The target was the nitrogen fixation protein NifZ from Vibrio.

Target sequence: MYKETRFDVGDQARVVRTVRNDGSFEHGSKKGDCLVEAGAVGFVRSFGYYLQNKVVYRVYFPDVDREIGVKSEELISAELNWHPNPYHLKQEVVLASGLAHHGQLIAKKGDVVTIIRIHRDMDSGELSYQVQFSGRWVWLPLKAIAQGAELDTDVELDTDVKLMAQVG

Starting nanobody, numbered sequentially along the chain: EVQLVESGGGLVQAGGSLRLSCAASGSISSILAMGWYRQAPGKQRVVVASINSKGSTLYSNSVKGRFTISRDNAKNTVYLQMNSLKPEDTAVYYCWLYDSSGNSYWGQGTQVTVSS

The two are predicted to dock like this:
């Protein structure tokens, strides 16, 4: 059974990661060159299937005058608010709030934690980060990391770190 | 071939309004999207607003709430109603059309100048 498409022809879609030439895009580009920047909006012209039933979209990006194949998981609706990812894997970041688990404080505002995974919710466009500190792994929303403003209240964690790490 | 002709640009005082029109003519395949881009002196051409074949619209943050894109499918014409104009809206405005065959077309541009 073929996987259902998320976009129709003519829909506006946004790439969530910068698309680079892997060596297969020959015209006007070398391996490693940026073809399309993360956050760019394009128009779906068509779709196809690869690896039996996975969806790939042909998306035209007017700003760079390119049409490229983009996997469904690399696209979100352009109607969603765009949340650029300001962080990278292995980056040390500062907590904007204390962290609590079952009402007990497990980290303080200002503590340094390390990003080990980054996740974007494809239905909302919102980012979350799995961070490591003091032998623990927890998922945090973007707002729990300092971006020039600090939160007044602690963030209560909804999930067990080990469970989230096993799911990936 | 498809040709796009923009009209409606000009000089207007800040706070004023303009309405841009763009008529598409020629051998037109099914239109997937039409829109407006603008280029200020010394800057890159950037999206202002677009509208797809289903009528779904997208606006840049700098114009949201002030500009309205609309389309007349019978005339293959797209409009941009620009209200509450600011000096930073000064640019050449380009009409854009994308069709089902993968062709992208650009107009010659119309100057919009907003004075203080």
């Amino acid at each position: 059974m073929y996987k259902e498409t998320r976009f129709d022809v003519g829909d506006q879609a946004r790439v969530v990661r910068t698309v680079r030439n892997d060596g297969s895009f020959e015209h006007g580009s070398k391996k490693g060159d940026c073809l399309v920047e993360a956050g760019a909006v394009g128009f779906v012209r068509s779709f196809g299937y690869y690896l039996q039933n996975k969806v790939v979209y042909r998306v035209y990006f007017p700003d760079v005058d390119r049409e490229i194949g983009v996997k469904s998981e690399e696209l979100i609706s352009a109607e969603l608010n765009w949340h650029p990812n300001p962080y990278h894997l292995k980056q040390e970041v500062v907590l904007a709030s204390g962290l609590a688990h079952h009402g007990q404080l497990i980290a303080k505002k200002g503590d340094v934690v390390t990003i080990i995974r980054i996740h974007r919710d494809m239905d909302s466009g919102e980012l979350s980060y799995q961070v490591q500190f003091s032998g623990r792994w927890v998922w945090l929303p973007l707002k729990a990391i300092a971006q020039g403003a600090e939160l007044d209240t602690d963030v209560e964690l909804d999930t067990d770190v080990k469970l989230m790490a096993q799911v990936g | 071939e498809v040709q796009l002709v923009e009209s409606g640009g000009g000089l207007v005082q800040a706070g004023g309004s303009l309405r841009l029109s763009c008529a598409a003519s020629g051998s037109i395949s099914s239109i997937l999207a039409m829109g407006w881009y603008r280029q200020a002196p010394g800057k890159q051409r950037v999206v202002v607003a677009s509208i797809n074949s289903k009528g779904s619209t997208l606006y840049s943050n700098s114009v949201k709430g002030r500009f309205t894109i609309s389309r007349d499918n019978a005339k293959n014409t797209v409009y941009l109603q620009m209200n509450s104009l600011k000096p930073e809206d000064t640019a050449v405005y380009y009409c854009w059309l994308y069709d089902s065959s993968g062709n992208s077309y650009w107009g010659q541009g119309t100057q919009v100048t907003v004075s203080s």

All structures and outcomes here were computed, so each change in binding is a prediction rather than a measurement.

## Step 1: N52H and Y98F

N52H in CDR2 and Y98F in CDR3 together gave a poorer predicted binder than the starting design, which remained the lead. H52 kept the hydrogen bond that N52 had made to the backbone of target G10. F98 still lay against target F43 and R45 and also reached G10, but it left Y60 and, lacking a hydroxyl, could not hydrogen bond to E67. Those losses are a plausible cause, although the two substitutions were not separated.

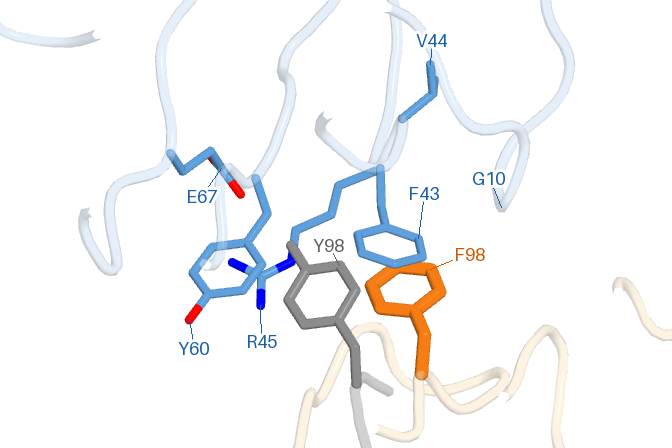
Y98F is shown with target G10, F43, R45, Y60 and E67, with the old side chain in gray, the new one in orange and target residues in blue. These views use one predicted model apiece and draw its polar contacts as dashes; the text goes by what most predictions agree on, which may be fewer bonds.

## Step 2: Y98R

With Y98R alone, predicted affinity was far lower, and the complex could not be modelled with confidence. The tyrosine had rested against target F43, R45 and Y60 while hydrogen bonding to E67. Arginine might in principle pair with that glutamate, but it probably replaced the ring's packing poorly and brought a positive charge close to target R45.

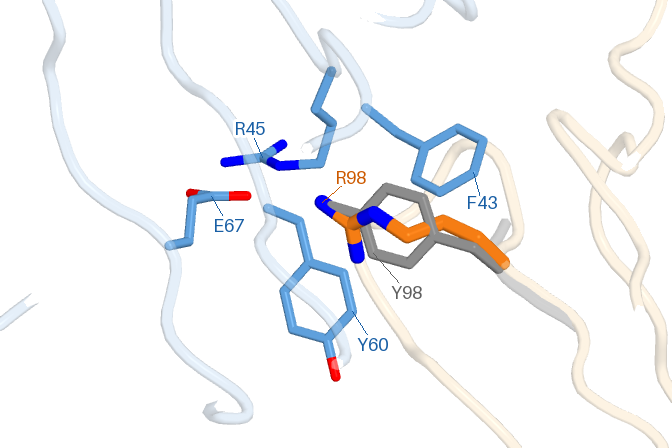
Y98R is overlaid on the earlier design's pose, beside target F43, R45, Y60 and E67.

## Step 3: L58P, S100P and G102N

Combining L58P in CDR2 with S100P and G102N in CDR3 was predicted to be harmful. P58 retained the leucine's contacts with target Q12 and A78 but lost V41. Binder S100 and G102 had only grazed target R45; P100 made no consistent contact, whereas N102 packed against that arginine and formed a backbone hydrogen bond with it. The prolines may have constrained the backbone unfavorably, but no single substitution could be blamed.

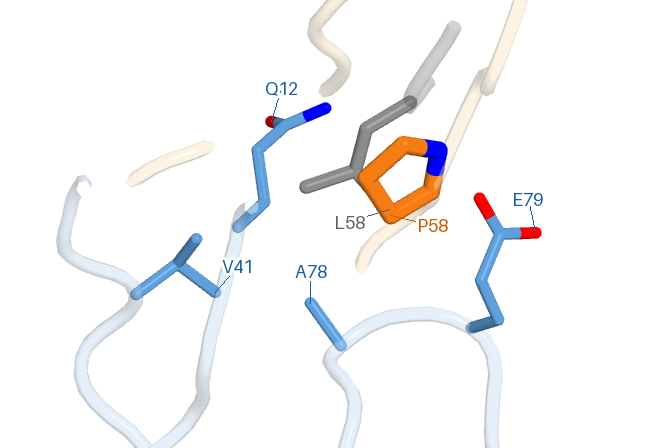
L58P is shown with target Q12, V41, A78 and E79.

## Step 4: S50G and G102R

The pairing of S50G in CDR2 with G102R in CDR3 made a much poorer predicted binder, with no reliable placement on the target. Binder S50 had hydrogen bonded to target Q12 and packed against F43, and glycine has no side chain for either role. G102R also put a positive charge near target R45. Either change could have contributed.

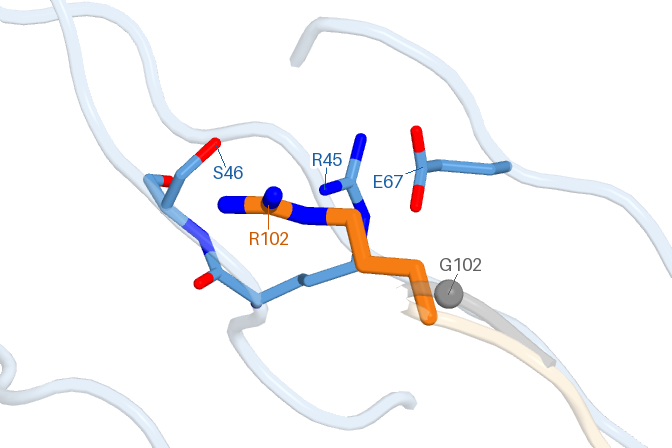
G102R is overlaid on the earlier design's pose, near target R45, S46 and E67.

## Step 5: S101I

S101I in CDR3 was predicted to be tolerated, with no clear gain, and was not kept. Serine and isoleucine alike made only glancing contact with target R45, so the added hydrophobic bulk apparently found nothing to pack against.

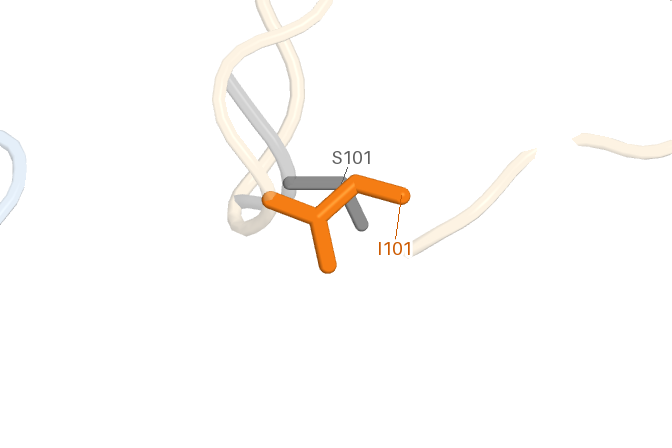
S101I is shown alone, with no target residue close enough to be drawn.

## Step 6: S100L

S100L in CDR3 raised predicted affinity, and this variant became the current lead. Like the serine, the leucine only brushed target R45, though it now also came just within reach of V9. Elsewhere, the binder's framework R45 gained a hydrogen bond to the backbone of target P62, and binder L32 met target G10, while binder K54 lost its salt bridge to target D11. The leucine's own contacts were too light to explain the gain, which may have reflected a small shift in how the nanobody sat.

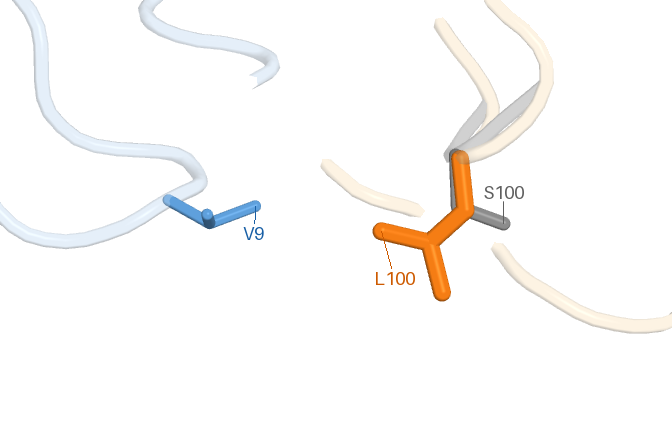
S100L is shown with target V9.

## Step 7: G102Q

G102Q in CDR3 gave a poorer predicted binder than the current lead. Where glycine had hardly met the target, glutamine packed against its R45 and E67 and hydrogen bonded to the latter. However, binder R45 lost its bond to the backbone of target P62, and binder S104 no longer packed against target Y60. The new local contacts may have come at the expense of the fit elsewhere.

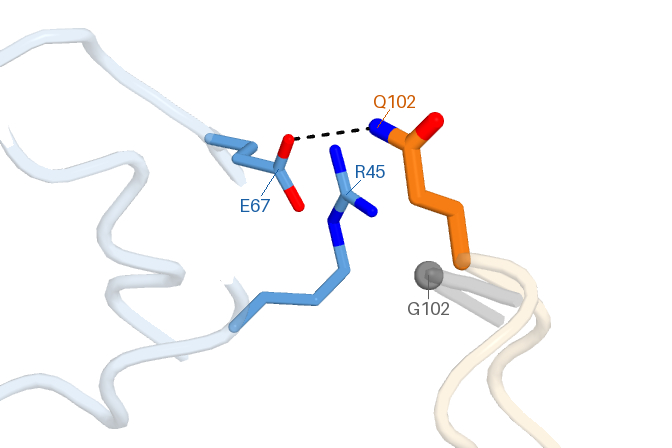
G102Q is shown with target R45 and E67.

## Step 8: S56L and Y98N

Together, S56L in CDR2 and Y98N in CDR3 were predicted to be severely damaging, and no dependable model of the complex emerged. In the current lead, binder S56 sat just within reach of target E79, while binder Y98 packed against target R45 and Y60 and hydrogen bonded to E67. The pair placed a hydrophobic group near a carboxylate and removed an aromatic ring, and the two effects could not be distinguished.

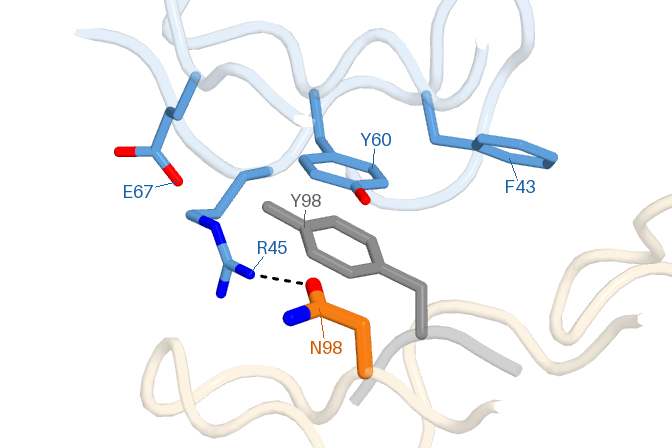
Y98N is shown with target F43, R45, Y60 and E67.

## Step 9: A33G and W96F

A33G in CDR1 with W96F in CDR3 was predicted to be advantageous, and both joined L100 in the current lead. Each reduced the bulk facing target F43. G33 only skimmed that ring, against which the alanine had packed, and F96 kept the tryptophan's contacts with target F43 and P62 but not Y60.

The binder's framework Y37 gained packing and a hydrogen bond with target D63, and binder N52 regained its bond to the backbone of target G10. Binder R45 and S104 lost their bonds to target P62 and Y60, respectively. The smaller residues may have let the surfaces settle together better, but neither was tested alone.

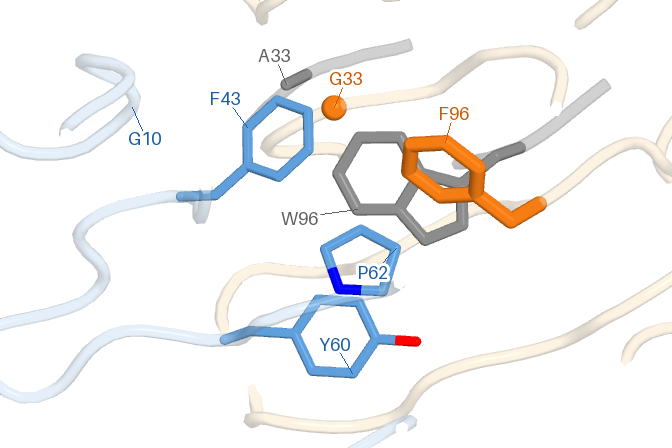
W96F and A33G are shown with target G10, F43, Y60 and P62.

## Step 10: L100K

L100K in CDR3 left predicted affinity about the same, and leucine was retained. In the current lead, L100 made a backbone hydrogen bond to target R45, which K100 only grazed. The tolerance of lysine suggested that neither this bond nor a strictly hydrophobic side chain was essential here.

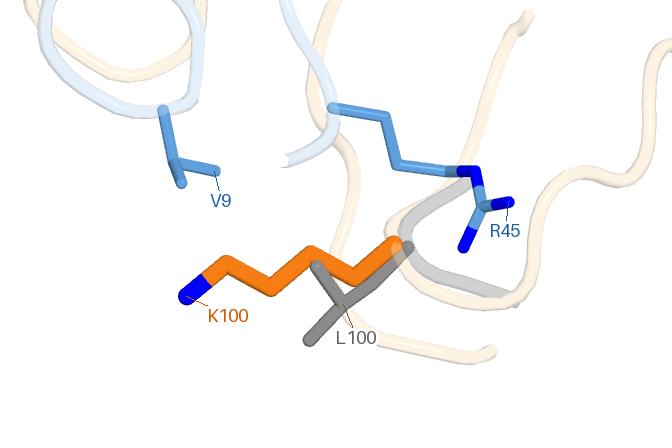
L100K is shown with target V9 and R45.

## Step 11: G102F

G102F in CDR3 was predicted to be harmless but no improvement, so glycine stayed. The ring packed against target R45, which the glycine had scarcely reached, and the binder's framework N61 and K64 gained hydrogen bonds to the target's W82 backbone and N81, respectively. Meanwhile, binder Y37 and Y98 lost their bonds to target D63 and E67. These changes may have offset one another, and size alone evidently did not account for the earlier result with glutamine.

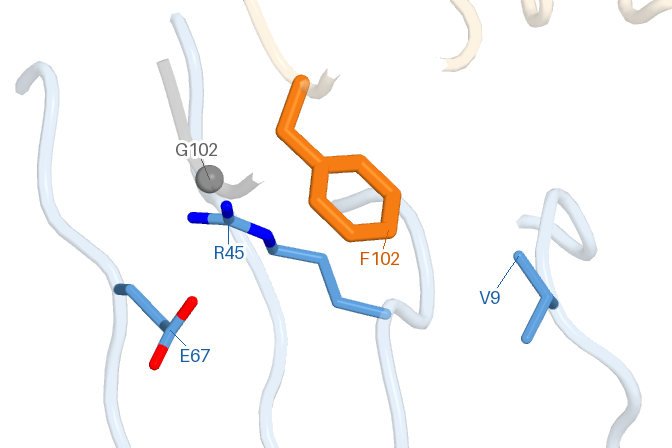
G102F is shown with target V9, R45 and E67.

## Step 12: L58A, L100W and S104V

L58A in CDR2, with L100W and S104V in CDR3, produced a better predicted binder, which became the current lead. A58 gave up the leucine's contacts with target Q12, A78 and E79 and sat against V41. W100 kept the backbone hydrogen bond to target R45 and added packing against V9, a nonpolar partner suited to its broad ring. V104 preserved the serine's contact with target Y60 but not its hydrogen bond to D65.

In the binder's framework, R45 now hydrogen bonded to the backbone of target P62 and D63, and V47 packed against P62. Better nonpolar packing and this framework engagement could both have helped, and the gain belonged to the three substitutions as a group.

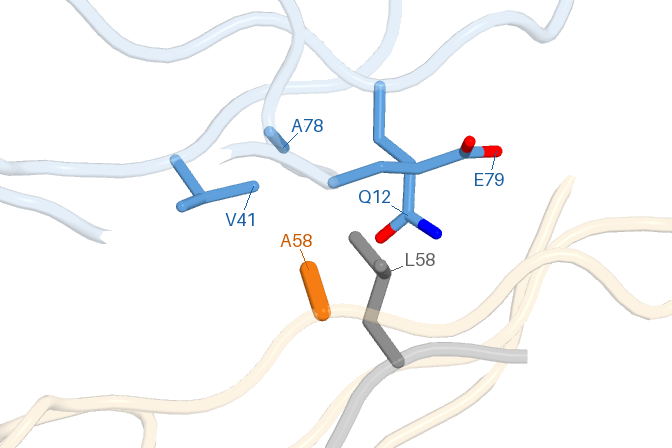
L58A is shown with target Q12, V41, A78 and E79.

## Step 13: I51F

Predicted affinity was lower with I51F in CDR2, and the substitution was dropped. Both residues had only marginal contact with target Q12 and F43, yet binder R45 lost its bonds to the backbone of target P62 and D63, and binder V47 left P62. The effect was probably indirect, perhaps through altered packing within the nanobody.

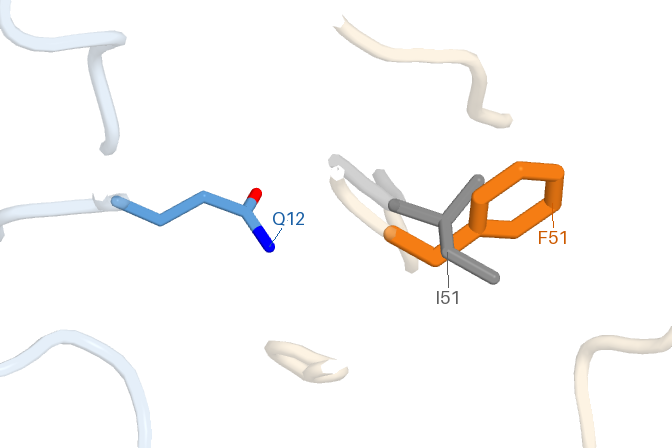
I51F is shown with target Q12.

## Step 14: I51L and Y98N

I51L in CDR2 combined with Y98N in CDR3 was predicted to be damaging. L51 stayed as peripheral to the interface as the isoleucine. N98, however, only skimmed target F43, R45 and Y60, whereas the tyrosine had packed against F43 and Y60, and binder V47 lost contact with target P62 and D63. Removal of the ring was the more evident explanation, though a contribution from I51L could not be excluded.

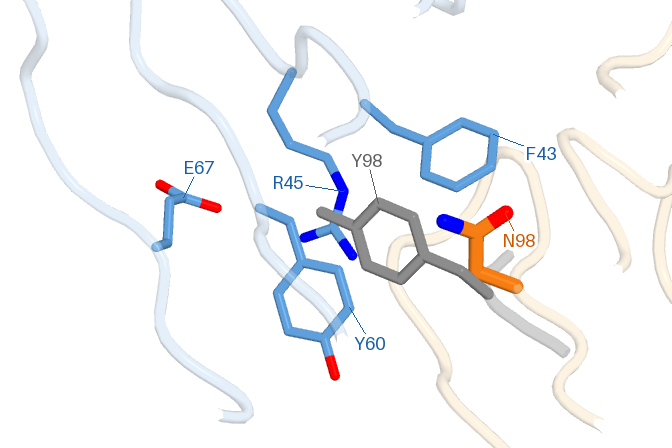
Y98N is shown with target F43, R45, Y60 and E67.

## Step 15: S50F

S50F in CDR2 sharply lowered predicted affinity. The serine had hydrogen bonded to target Q12 and packed against F43. Phenylalanine spread across target V41, F43 and P62 but could not make that bond, although binder N52 formed one to Q12 instead. Binder R45 and V47 also lost their hold on target P62. Despite its hydrophobic neighbors, the site appeared to suit a small polar residue better than a bulky ring.

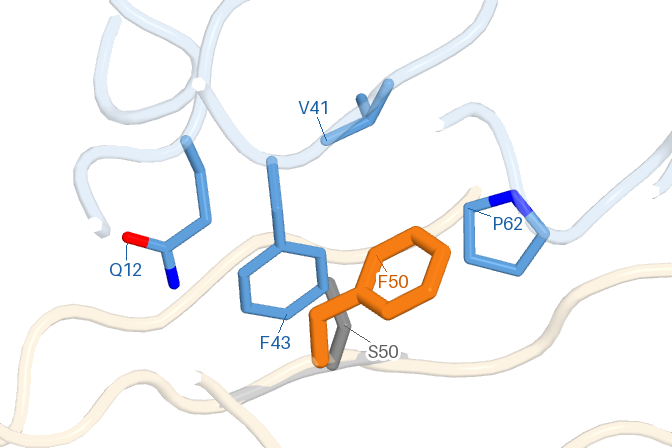
S50F is shown with target Q12, V41, F43 and P62.

## Step 16: L32D and G33T

The CDR1 pair L32D and G33T was predicted to be very harmful, leaving the binder's position on the target uncertain. Binder L32 had packed against target G10 and F43, with G33 just touching the same ring. Aspartate would put a charge against this nonpolar surface, and threonine would add branched bulk beside it. Either could have disrupted the fit.

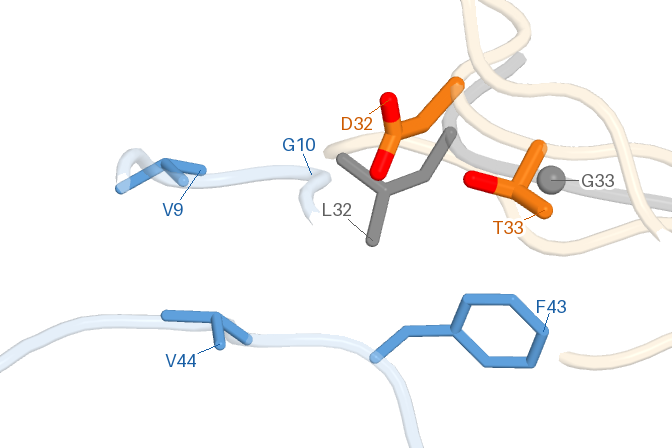
L32D and G33T are shown with target V9, G10, F43 and V44.

## Step 17: S56V

S56V in CDR2 yielded a far poorer predicted binder. Valine preserved the backbone hydrogen bond to target Q12 but merely packed against E79, to which the serine had hydrogen bonded. Binder R45 also lost its bonds to the backbone of target P62 and D63, and binder W100 its bond to target R45. Replacing a hydroxyl with a nonpolar group beside the carboxylate was the likely cost, consistent with the earlier variant containing S56L.

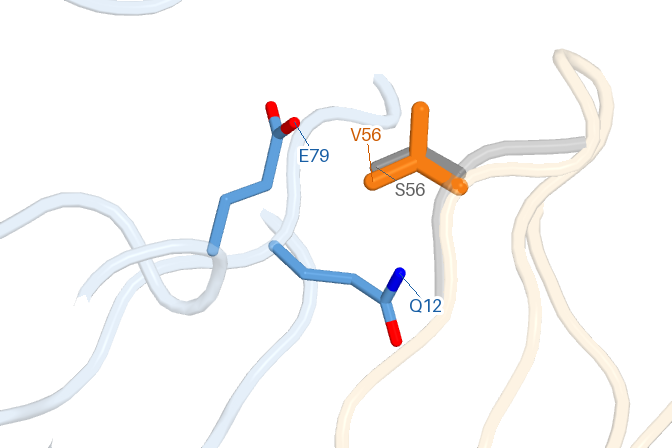
S56V is shown with target Q12 and E79.

## Step 18: Y98E

With Y98E in CDR3, predicted affinity was much lower than that of the current lead. Glutamate formed a salt bridge with target R45 but gave up the tyrosine's packing against F43 and Y60, and binder R45 and V47 again lost their contacts with target P62. A complementary charge apparently could not replace the ring, in keeping with the results for arginine and asparagine.

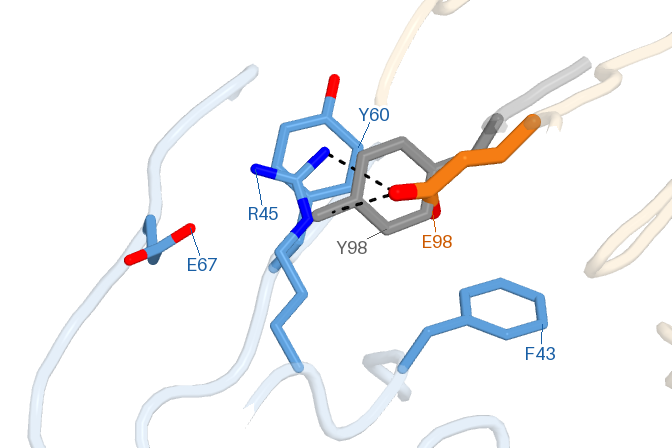
Y98E is shown with target F43, R45, Y60 and E67.

## The final design and what the predictions favor

The best design was the lead from step 12, carrying A33G, L58A, W96F, S100W and S104V relative to the start. It was a far better predicted binder than the starting nanobody, and its interface was modelled with confidence.

Final sequence: EVQLVESGGGLVQAGGSLRLSCAASGSISSILGMGWYRQAPGKQRVVVASINSKGSTAYSNSVKGRFTISRDNAKNTVYLQMNSLKPEDTAVYYCFLYDWSGNVYWGQGTQVTVSS

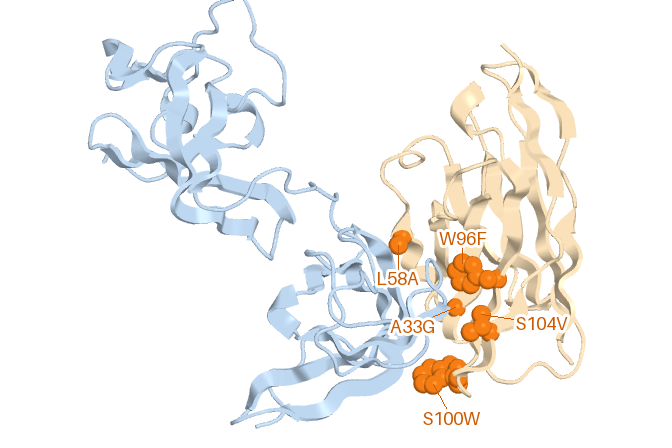
The whole final complex is shown with the target in pale blue, the binder in pale orange and the side chains that differ from the start as orange spheres.

The predictions favored nonpolar and aromatic packing on target F43, Y60 and P62, supplied by binder L32, F96, Y98 and V104, with binder W100 extending it to target V9. Tyrosine was preferred at binder position 98, where every variant with a replacement fared worse. Small residues at binder positions 33 and 58 suited the interface, although they, like F96, W100 and V104, were only assessed in combinations.

Around this patch, the models favored small polar side chains, with binder S50, N52 and S56 hydrogen bonding to target Q12, the G10 backbone and E79, respectively. The binder's framework also contributed, through R45 and V47 at target P62 and D63, N61 and K64 at target W82 and N81, and W106 at target D65.

The predictions argued against charged residues at binder position 98, hydrophobic replacements for S50 or S56, phenylalanine at 51, and the combination of charge and bulk at 32 and 33. Larger side chains at 101 and 102 brought no predicted benefit. A new local contact was generally not favored when it came at the cost of the aromatic packing or the serine hydrogen bonds.